The target was the AP complex subunit sigma from Eumetazoa.

Target sequence: MIKFLLVVNKQGQTRVSKYYCNEFLKEKRPLFEAEIVRKCFSRAQHQCSFIEYHNFKVVYRRYASLFFLIGIDDQENELGIFEFIHNFVQVLDKYLQEKFQKSVSELDIMFNLEVVHMILGEMICNGYIIETNQSRILAPILAVDKLN

Starting minibinder sequence: SSSSSGRAFSKAEVEYLAAFASRELDRIAKRHGLSREQVEKIMKALVKVLRNFRLTPEITDLESLASRMLRNLLFKKLGVRV

In silico complex, binder last:
Amino acid sequence: MIKFLLVVNKQGQTRVSKYYCNEFLKEKRPLFEAEIVRKCFSRAQHQCSFIEYHNFKVVYRRYASLFFLIGIDDQENELGIFEFIHNFVQVLDKYLQEKFQKSVSELDIMFNLEVVHMILGEMICNGYIIETNQSRILAPILAVDKLN
Amino acid sequence: SSSSSGRAFSKAEVEYLAAFASRELDRIAKRHGLSREQVEKIMKALVKVLRNFRLTPEITDLESLASRMLRNLLFKKLGVRV
Repeated sequence: MIKFLLVVNKQGQTRVSKYYCNEFLKEKRPLFEAEIVRKCFSRAQHQCSFIEYHNFKVVYRRYASLFFLIGIDDQENELGIFEFIHNFVQVLDKYLQEKFQKSVSELDIMFNLEVVHMILGEMICNGYIIETNQSRILAPILAVDKLN
Repeated sequence: SSSSSGRAFSKAEVEYLAAFASRELDRIAKRHGLSREQVEKIMKALVKVLRNFRLTPEITDLESLASRMLRNLLFKKLGVRV
């Protein structure tokens, strides 16, 4: 299963944080996120990565100034998660092109956090990937947007 | 834009999907302590969304679609995550 998803900037500041299991106490999340980000950033120039962290793995990808980090258990497919990150970025890009004719940036994430969470809610349920078709993901989101 | 292609729901389809979503919303309202006014606000918004929606061929599970619209409205209007 997916345990958590983080989106962080180059300075290590968390812009999106989503947890799918109860083992991550809310008061401990800032320190935990800082440690995970520090480990990922210390991998330096070797950018495509799977790291081990105690009892789970972290898959991460960089897209311009943003780093996408997904923590998984041993039952989850690392390469499938790597492809999921790409698909999630493509869905974000597709949404922004529909609304603002642009590609995703850090500022877009910050000003559209509710939509980012709605997209994640279409793609992941209880830590499992349930939808990958970009048009099916966006249909209920864009329909609600038109309402205002 | 591509969001304007597809077919509209019939009146019967809107009524069916609204009734389906109303039963789901009743369960959510009990769990999250939503007021009667909040439930009515969400259902009115959902009916508007259904009436304006253009169904495209890749969408085959209409009850799932209505549930996802309901979830998105709850989050956007009330900040409730389900």

All structures and binding effects described here were predicted by computation, and none was measured.

## Mutant 1: S4Q, F75V

Substituting S4Q and F75V into the starting binder was predicted to be severely damaging. Ser4 had made no lasting contact, whereas Phe75, in helix 3, had rested against target Glu114 and Met118. The mutant could not be placed reliably on the target. Loss of the aromatic ring seemed the likelier cause, since valine covers much less surface.

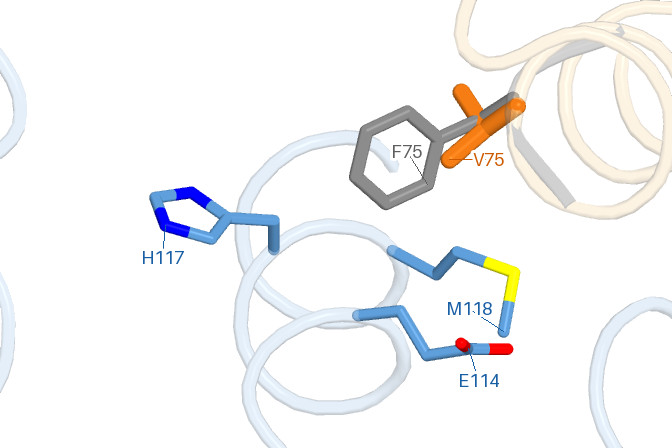
F75V on the earlier pose, with the old side chain gray, the new one orange and target Glu114, His117 and Met118 blue. Dashes in these pictures mark polar contacts in a single prediction; some don't hold up in repeat predictions, and the text doesn't count them.

## Mutant 2: E58R, R68V

With E58R and R68V, the modelled interaction got far weaker. Binder Glu58, in a loop, had touched target Ser135. Arg68, in helix 3, had formed a salt bridge with target Glu122, lain against Pro140 and hydrogen-bonded to the Arg136 backbone. Valine could supply neither polar interaction, but no dependable complex emerged to show which substitution mattered more.

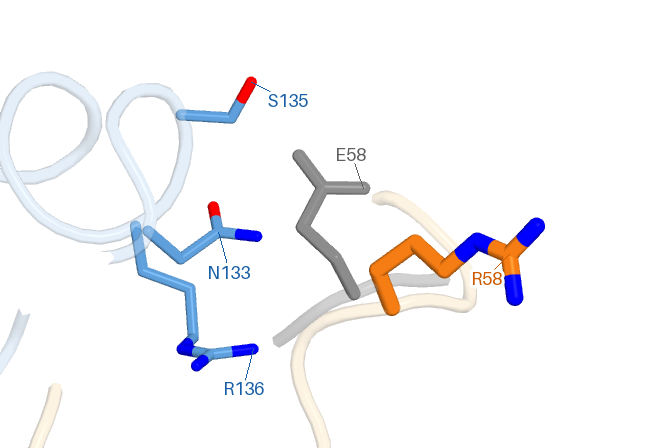
E58R overlaid on the earlier pose, beside target Asn133, Ser135 and Arg136.

## Mutant 3: E58H, R68L

The pair E58H and R68L was predicted to be strongly deleterious, and the binding geometry was left unresolved. Histidine removed the binder's negative charge beside target Ser135. Leucine might have covered target Pro140 but could not pair with Glu122, which suggested that hydrophobic bulk at position 68 was not enough.

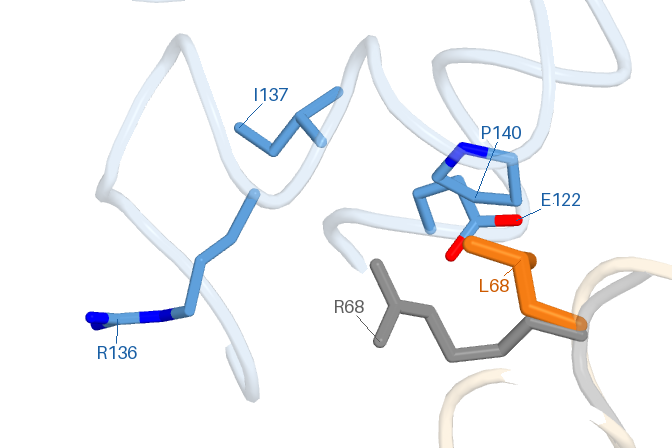
R68L overlaid on the earlier pose, with target Glu122, Arg136, Ile137 and Pro140.

## Mutant 4: S2Y, M69R

The mutant carrying S2Y and M69R was expected to be a much weaker binder, so the starting design remained the current lead. Ser2 had no regular partner, while Met69 in helix 3 had leaned on target Pro140. No credible pose was found, possibly because a charged arginine is costly to bury against a nonpolar proline ring.

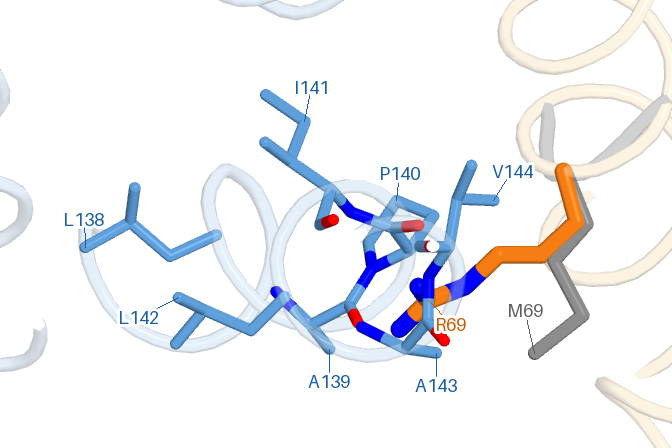
M69R on the earlier pose, along the target stretch from Leu138 to Val144.

## Mutant 5: V49A, N72W

Together, V49A and N72W were predicted to be highly advantageous, and this mutant became the current lead. In helix 3, Asn72 had touched target Met118 and hydrogen-bonded to Glu122. Trp72 spread across target Glu114, Val115, Met118, Ile141 and Val144, with a hydrogen bond to Asp145. In helix 2, Ala49 kept the valine's contact with target Leu147 but gave up Ala143.

Elsewhere, binder Met69 gained target Val144, binder Phe75 lost target Met118, and binder Arg81 no longer sat near the like charge of target Lys18. The broad indole on a largely nonpolar patch was a plausible source of the gain, although the substitutions were not tested apart.

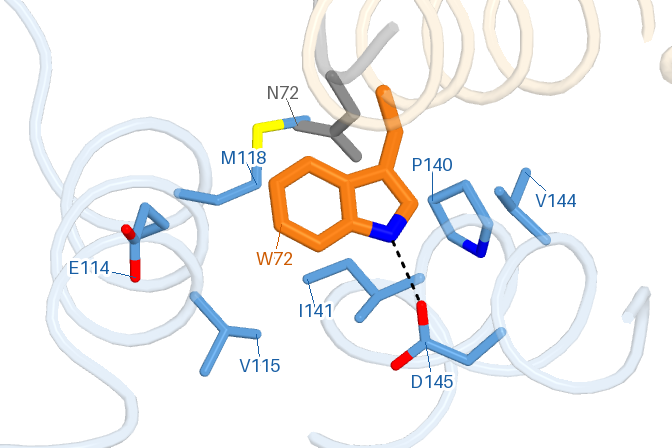
N72W among target Glu114, Val115, Met118, Pro140, Ile141, Val144 and Asp145.

## Mutant 6: E58K, L65K

When E58K and L65K were added to the current lead, the modelled interaction got much weaker. Glu58 had hydrogen-bonded to target Ser135 and, through its backbone, to Arg136, while Leu65 in helix 3 had covered target Pro140. In a shifted pose, Lys58 paired with target Glu131 but sat near the positive Arg136, and Lys65 paired with target Glu122. Binder Arg68 lost its hold on target Pro140 and the Arg136 backbone. The new salt bridges, and some fresh packing elsewhere, apparently did not make up for this.

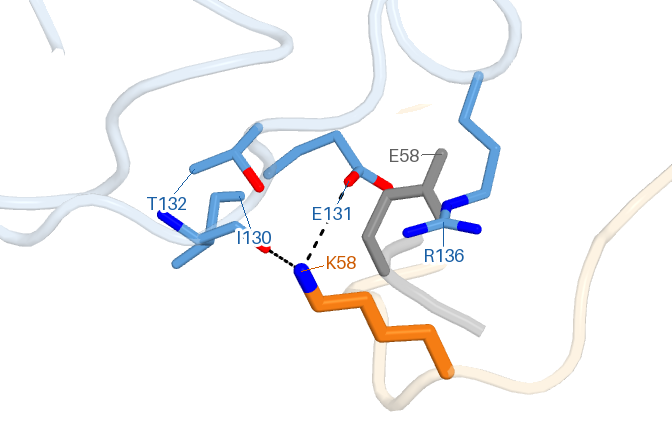
E58K near target Ile130, Glu131, Thr132 and Arg136, with the old binder laid onto the new pose.

## Mutant 7: A45I, L73F

Introducing A45I and L73F was predicted to be very damaging, and no trustworthy arrangement of the chains resulted. Ala45 in helix 2 had only grazed target Leu147, and Leu73 in helix 3 had sat against target Val144. Both substitutions added bulk near the end of the same target helix, so crowding was one possible explanation.

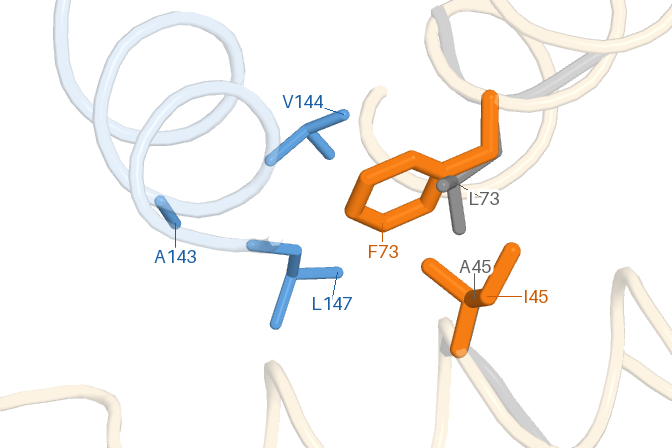
L73F and A45I on the earlier pose, facing target Ala143, Val144 and Leu147.

## Mutant 8: S3L, M69L

The design with S3L and M69L was expected to be a stronger binder, and both substitutions were carried forward. Position 3 had no persistent contact before or after. Met69 had reached target Pro140 and Val144, whereas Leu69 touched only Pro140.

Binder Trp72 exchanged target Val115, Ile141 and Val144 for His117 and Gly121, and binder Arg71 gained a hydrogen bond to the backbone of that glycine. The branched leucine may have helped indirectly, by letting its neighbours in helix 3 settle differently.

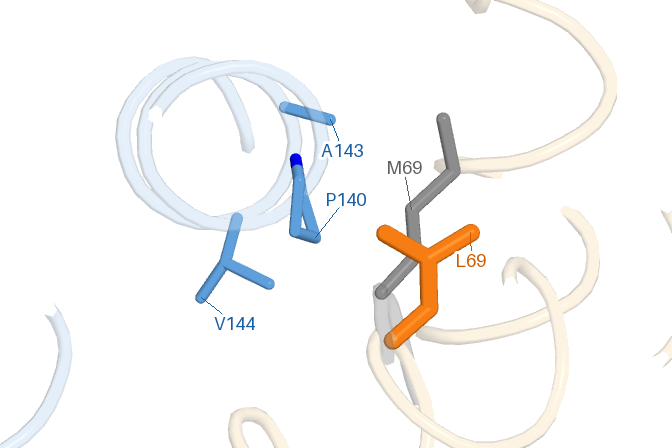
M69L beside target Pro140, Ala143 and Val144.

## Mutant 9: K41E, W72N

Combining K41E with the reversion W72N was predicted to be deleterious. Position 41, in helix 2, had no steady target partner in either form. In the current lead, Trp72 lay against target His117, Met118, Gly121, Glu122 and Pro140 and hydrogen-bonded to Glu122. Asn72 retained only that bond and the Met118 contact, and binder Lys76 lost its own contact with Met118. Because the hydrogen bond survived, the tryptophan's value probably lay in its broad packing surface.

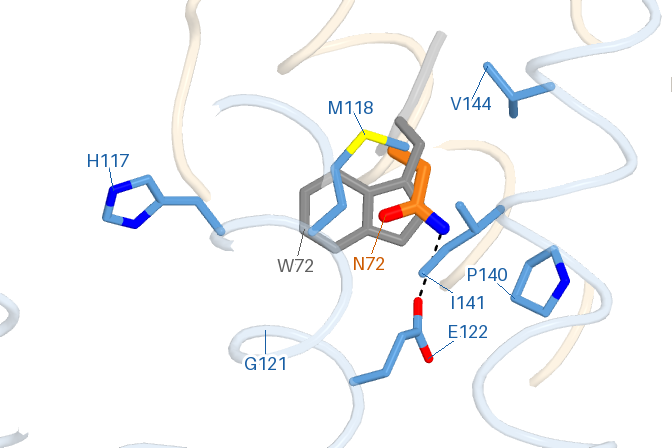
W72N with target His117, Met118, Gly121, Glu122, Pro140, Ile141 and Val144.

## Mutant 10: R68K, F75N

After R68K and F75N, the modelled interaction became far weaker, with no well-defined complex. Lysine kept the charge suited to target Glu122 but lacked the forked guanidinium that may have let Arg68 reach the Arg136 backbone as well. Asparagine removed the ring that had covered target Glu114, His117 and Met118. Either loss could have been responsible.

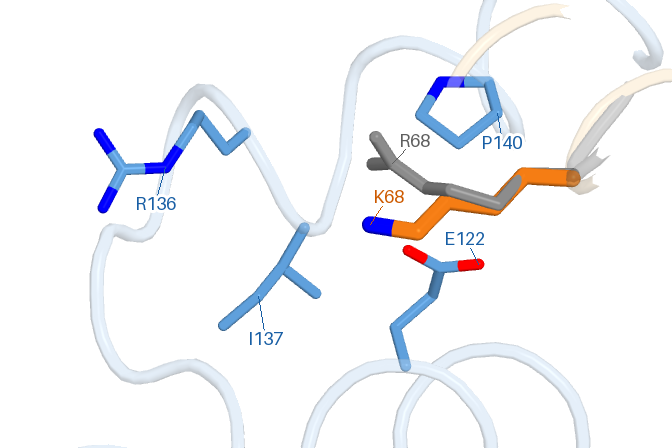
R68K superimposed on the earlier pose, near target Glu122, Arg136, Ile137 and Pro140.

## Mutant 11: E58K, I59F

The adjacent loop substitutions E58K and I59F were predicted to be severely deleterious. Glu58 had nestled against target Ser135 and Arg136, while Ile59 had merely brushed target Arg136 and Ala139. The mutant's placement was uncertain. Repulsion between Lys58 and target Arg136 would fit mutant 6, though the larger ring at position 59 could also have disturbed the loop.

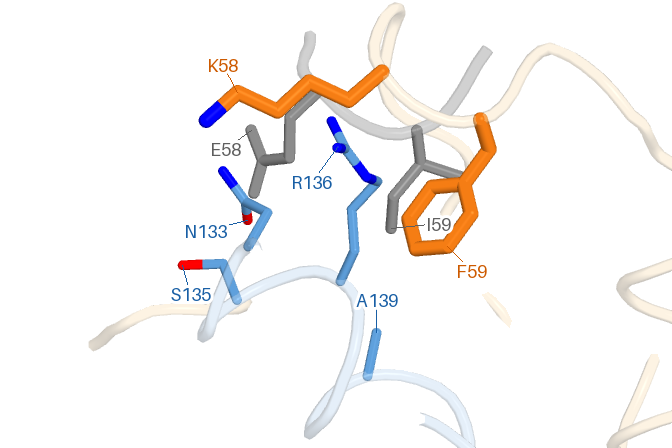
E58K and I59F beside target Asn133, Ser135, Arg136 and Ala139.

## Mutant 12: F75Y, R81D

The pair F75Y and R81D was predicted to be beneficial, making this mutant the current lead. Tyr75 covered target Glu114, His117 and Met118, just as phenylalanine had. In the binder's C-terminal loop, Asp81 hydrogen-bonded to target His117 as Arg81 had, but without the arginine's packing. The contacts did not explain the gain.

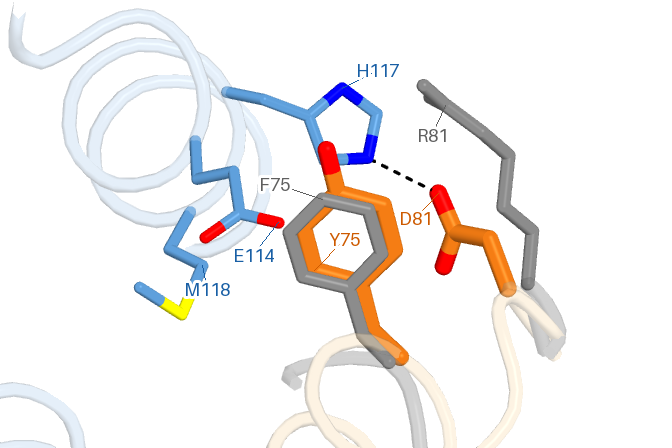
F75Y and R81D with target Glu114, His117 and Met118.

## Mutant 13: F53V, R71L

With F53V and R71L, the design was expected to be a far weaker binder. The loop residue Phe53 had rested on target Ala139 and Ala143, but valine scarcely reached Ala143. Leu71 could not replace the arginine's hydrogen bond to target Gly121. Binder Lys48 also lost target Leu147, and binder Glu58 and Arg68 each lost an interaction with target Arg136. New contacts from binder Leu3 and Asn52 seemed too little to offset this widespread loosening.

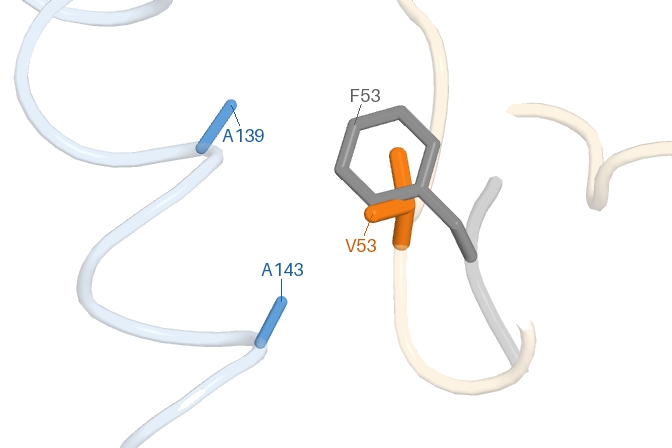
F53V opposite target Ala139 and Ala143.

## Mutant 14: A45L, R71F

The substitutions A45L and R71F made the modelled interaction weaker. Leu45 now packed against target Leu147, and binder Glu58 and Leu65 picked up interactions with target Ser135 and Pro140, respectively. However, Phe71 found no stable partner in place of target Gly121, and binder Arg68 lost its bond to target Arg136. Those hydrogen bonds to the target backbone may have been worth more than the added contacts.

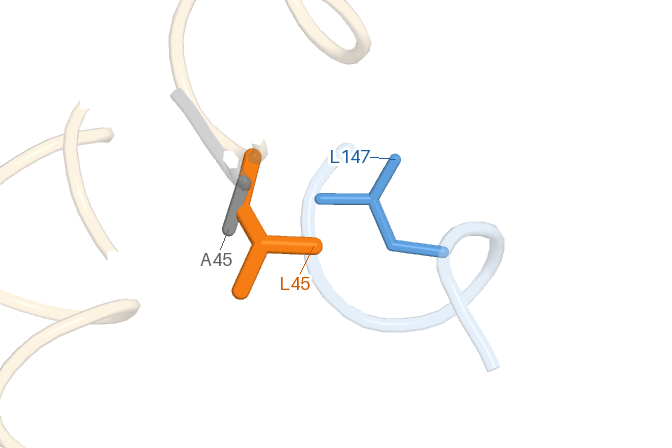
A45L next to target Leu147.

## Mutant 15: W72Q, L73A

Making W72Q and L73A together was predicted to be highly damaging, and no convincing binding mode remained. Glutamine could in principle still hydrogen-bond to target Glu122, but it lacked the indole that had spanned Met118 and Pro140. Alanine offered target Val144 less than leucine had. The pair probably stripped too much nonpolar surface from the centre of the interface.

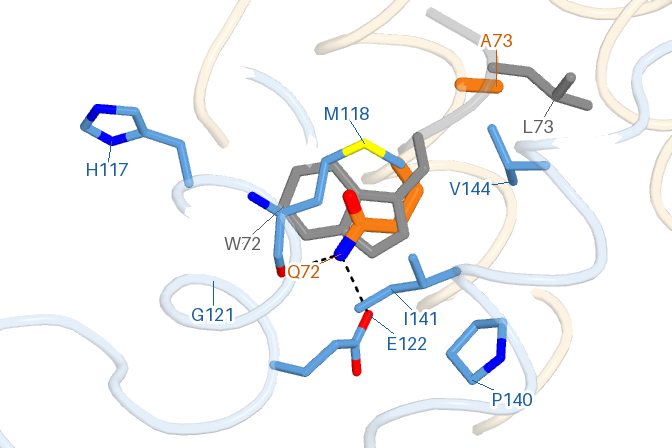
W72Q and L73A facing target His117, Met118, Gly121, Glu122, Pro140, Ile141 and Val144.

## Mutant 16: R68L, L69M

The mutant bearing R68L and L69M was expected to be a much weaker binder, and it could not be positioned with confidence. Methionine at position 69 had packed against target Pro140 in earlier leads, so that reversion seemed unlikely to explain so large a drop. Suspicion fell on the loss of Arg68's polar links to target Glu122 and Arg136.

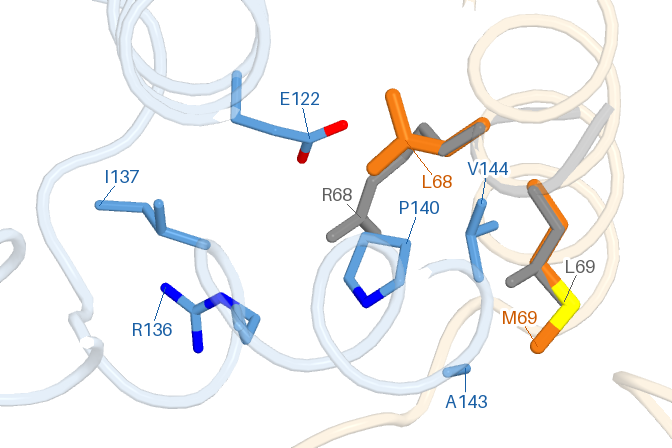
R68L and L69M on the earlier pose, with target Glu122, Arg136, Pro140 and Val144.

## Mutant 17: R68E, D81E

With R68E and D81E in place, the modelled interaction got far weaker and had no reliable geometry. D81E only lengthened the acid that had bonded to target His117. R68E put a negative charge where the binder had paired with target Glu122, so repulsion there was the more plausible cause.

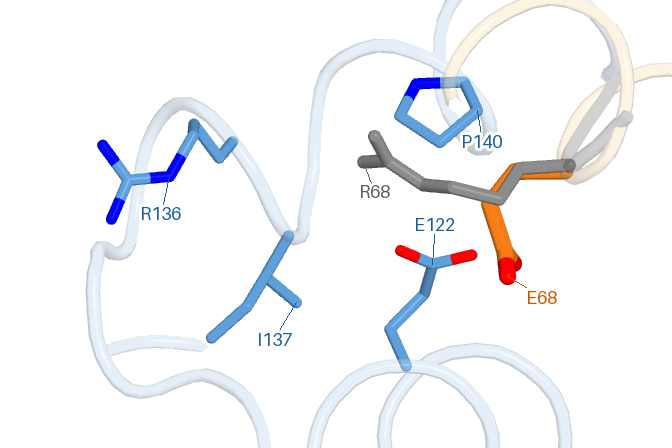
R68E laid onto the earlier pose, beside target Glu122, Arg136, Ile137 and Pro140.

## Mutant 18: R71L, L73F

The combination of R71L and L73F was predicted to be strongly deleterious, and the pose was again uncertain. It removed the side chain that had bonded to target Gly121 and enlarged the one against target Val144. Each substitution had already appeared in an unfavorable pair, which cast doubt on both without isolating either.

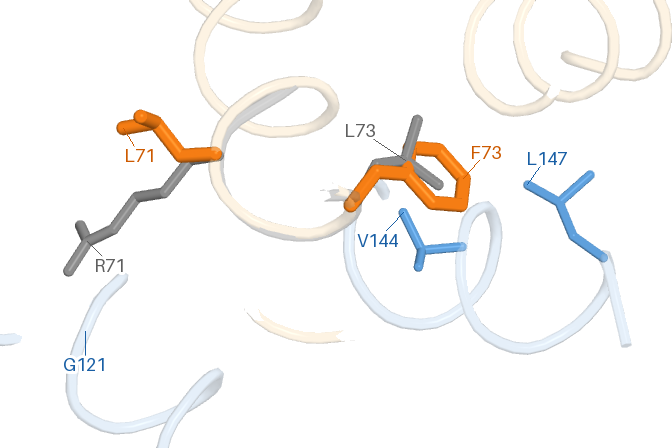
L73F and R71L on the earlier pose, near target Gly121, Val144 and Leu147.

## Mutant 19: A49L, Y75K

Substituting A49L and Y75K was predicted to be severely damaging, and no dependable complex was obtained. Leucine added bulk where Ala49 already met target Leu147. Lysine might have complemented target Glu114, but it gave up the flat ring over His117 and Met118. As with valine and asparagine at position 75, the result was consistent with a need for an aromatic side chain.

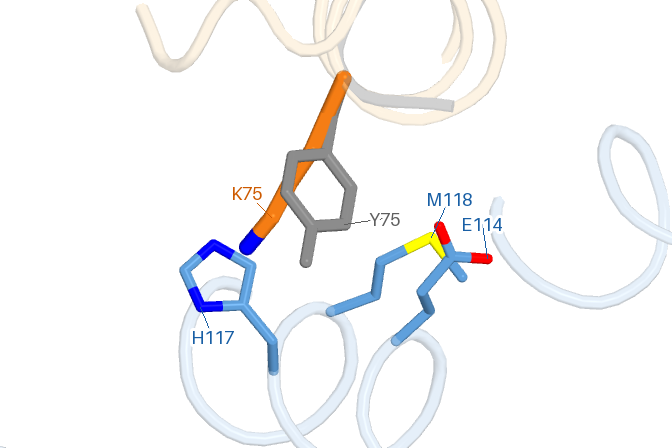
Y75K overlaid on the earlier pose, with target Glu114, His117 and Met118.

## The best design

Mutant 12 was the best design overall, carrying S3L, V49A, M69L, N72W, F75Y and R81D. Its interface was modelled with confidence, and it was expected to be a far stronger binder than the starting design.

Final sequence: SSLSSGRAFSKAEVEYLAAFASRELDRIAKRHGLSREQVEKIMKALVKALRNFRLTPEITDLESLASRLLRWLLYKKLGVDV

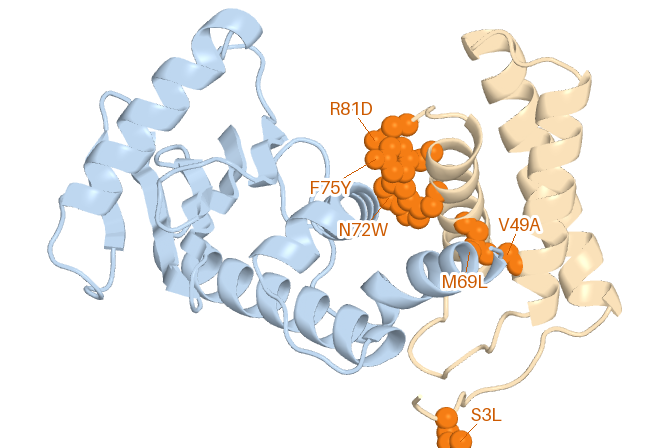
The final complex, with the target pale blue, the binder pale orange and the side chains that differ from the start as orange spheres.

## What the predictions favored

Binder helix 3 carried most of the interface, spanning the target helices around Met118 and Pro140. The predictions favored tryptophan at position 72 for broad packing, and tyrosine or phenylalanine at 75 over target Glu114, His117 and Met118. Leucines at 69 and 73 suited target Pro140 and Val144. Around this core, the preferred polar anchors were Arg68, linking target Glu122 to the Arg136 backbone, and Arg71, bonded to the backbone of target Gly121. Binder Lys76, never varied, paired with target Asp145.

At the edges, the favored binder kept Phe53 on target Ala139 and Ala143, Glu58 beside target Ser135 and Arg136, a small residue at 49 against target Leu147, and a hydrogen-bonding residue at 81 for target His117.

Since substitutions always came in pairs, these individual preferences remained inferences. The predictions argued against replacing Arg68 or Arg71, removing the rings at 53, 72 or 75, changing the size of Leu73, and placing positive charge at 58, 65 or 69.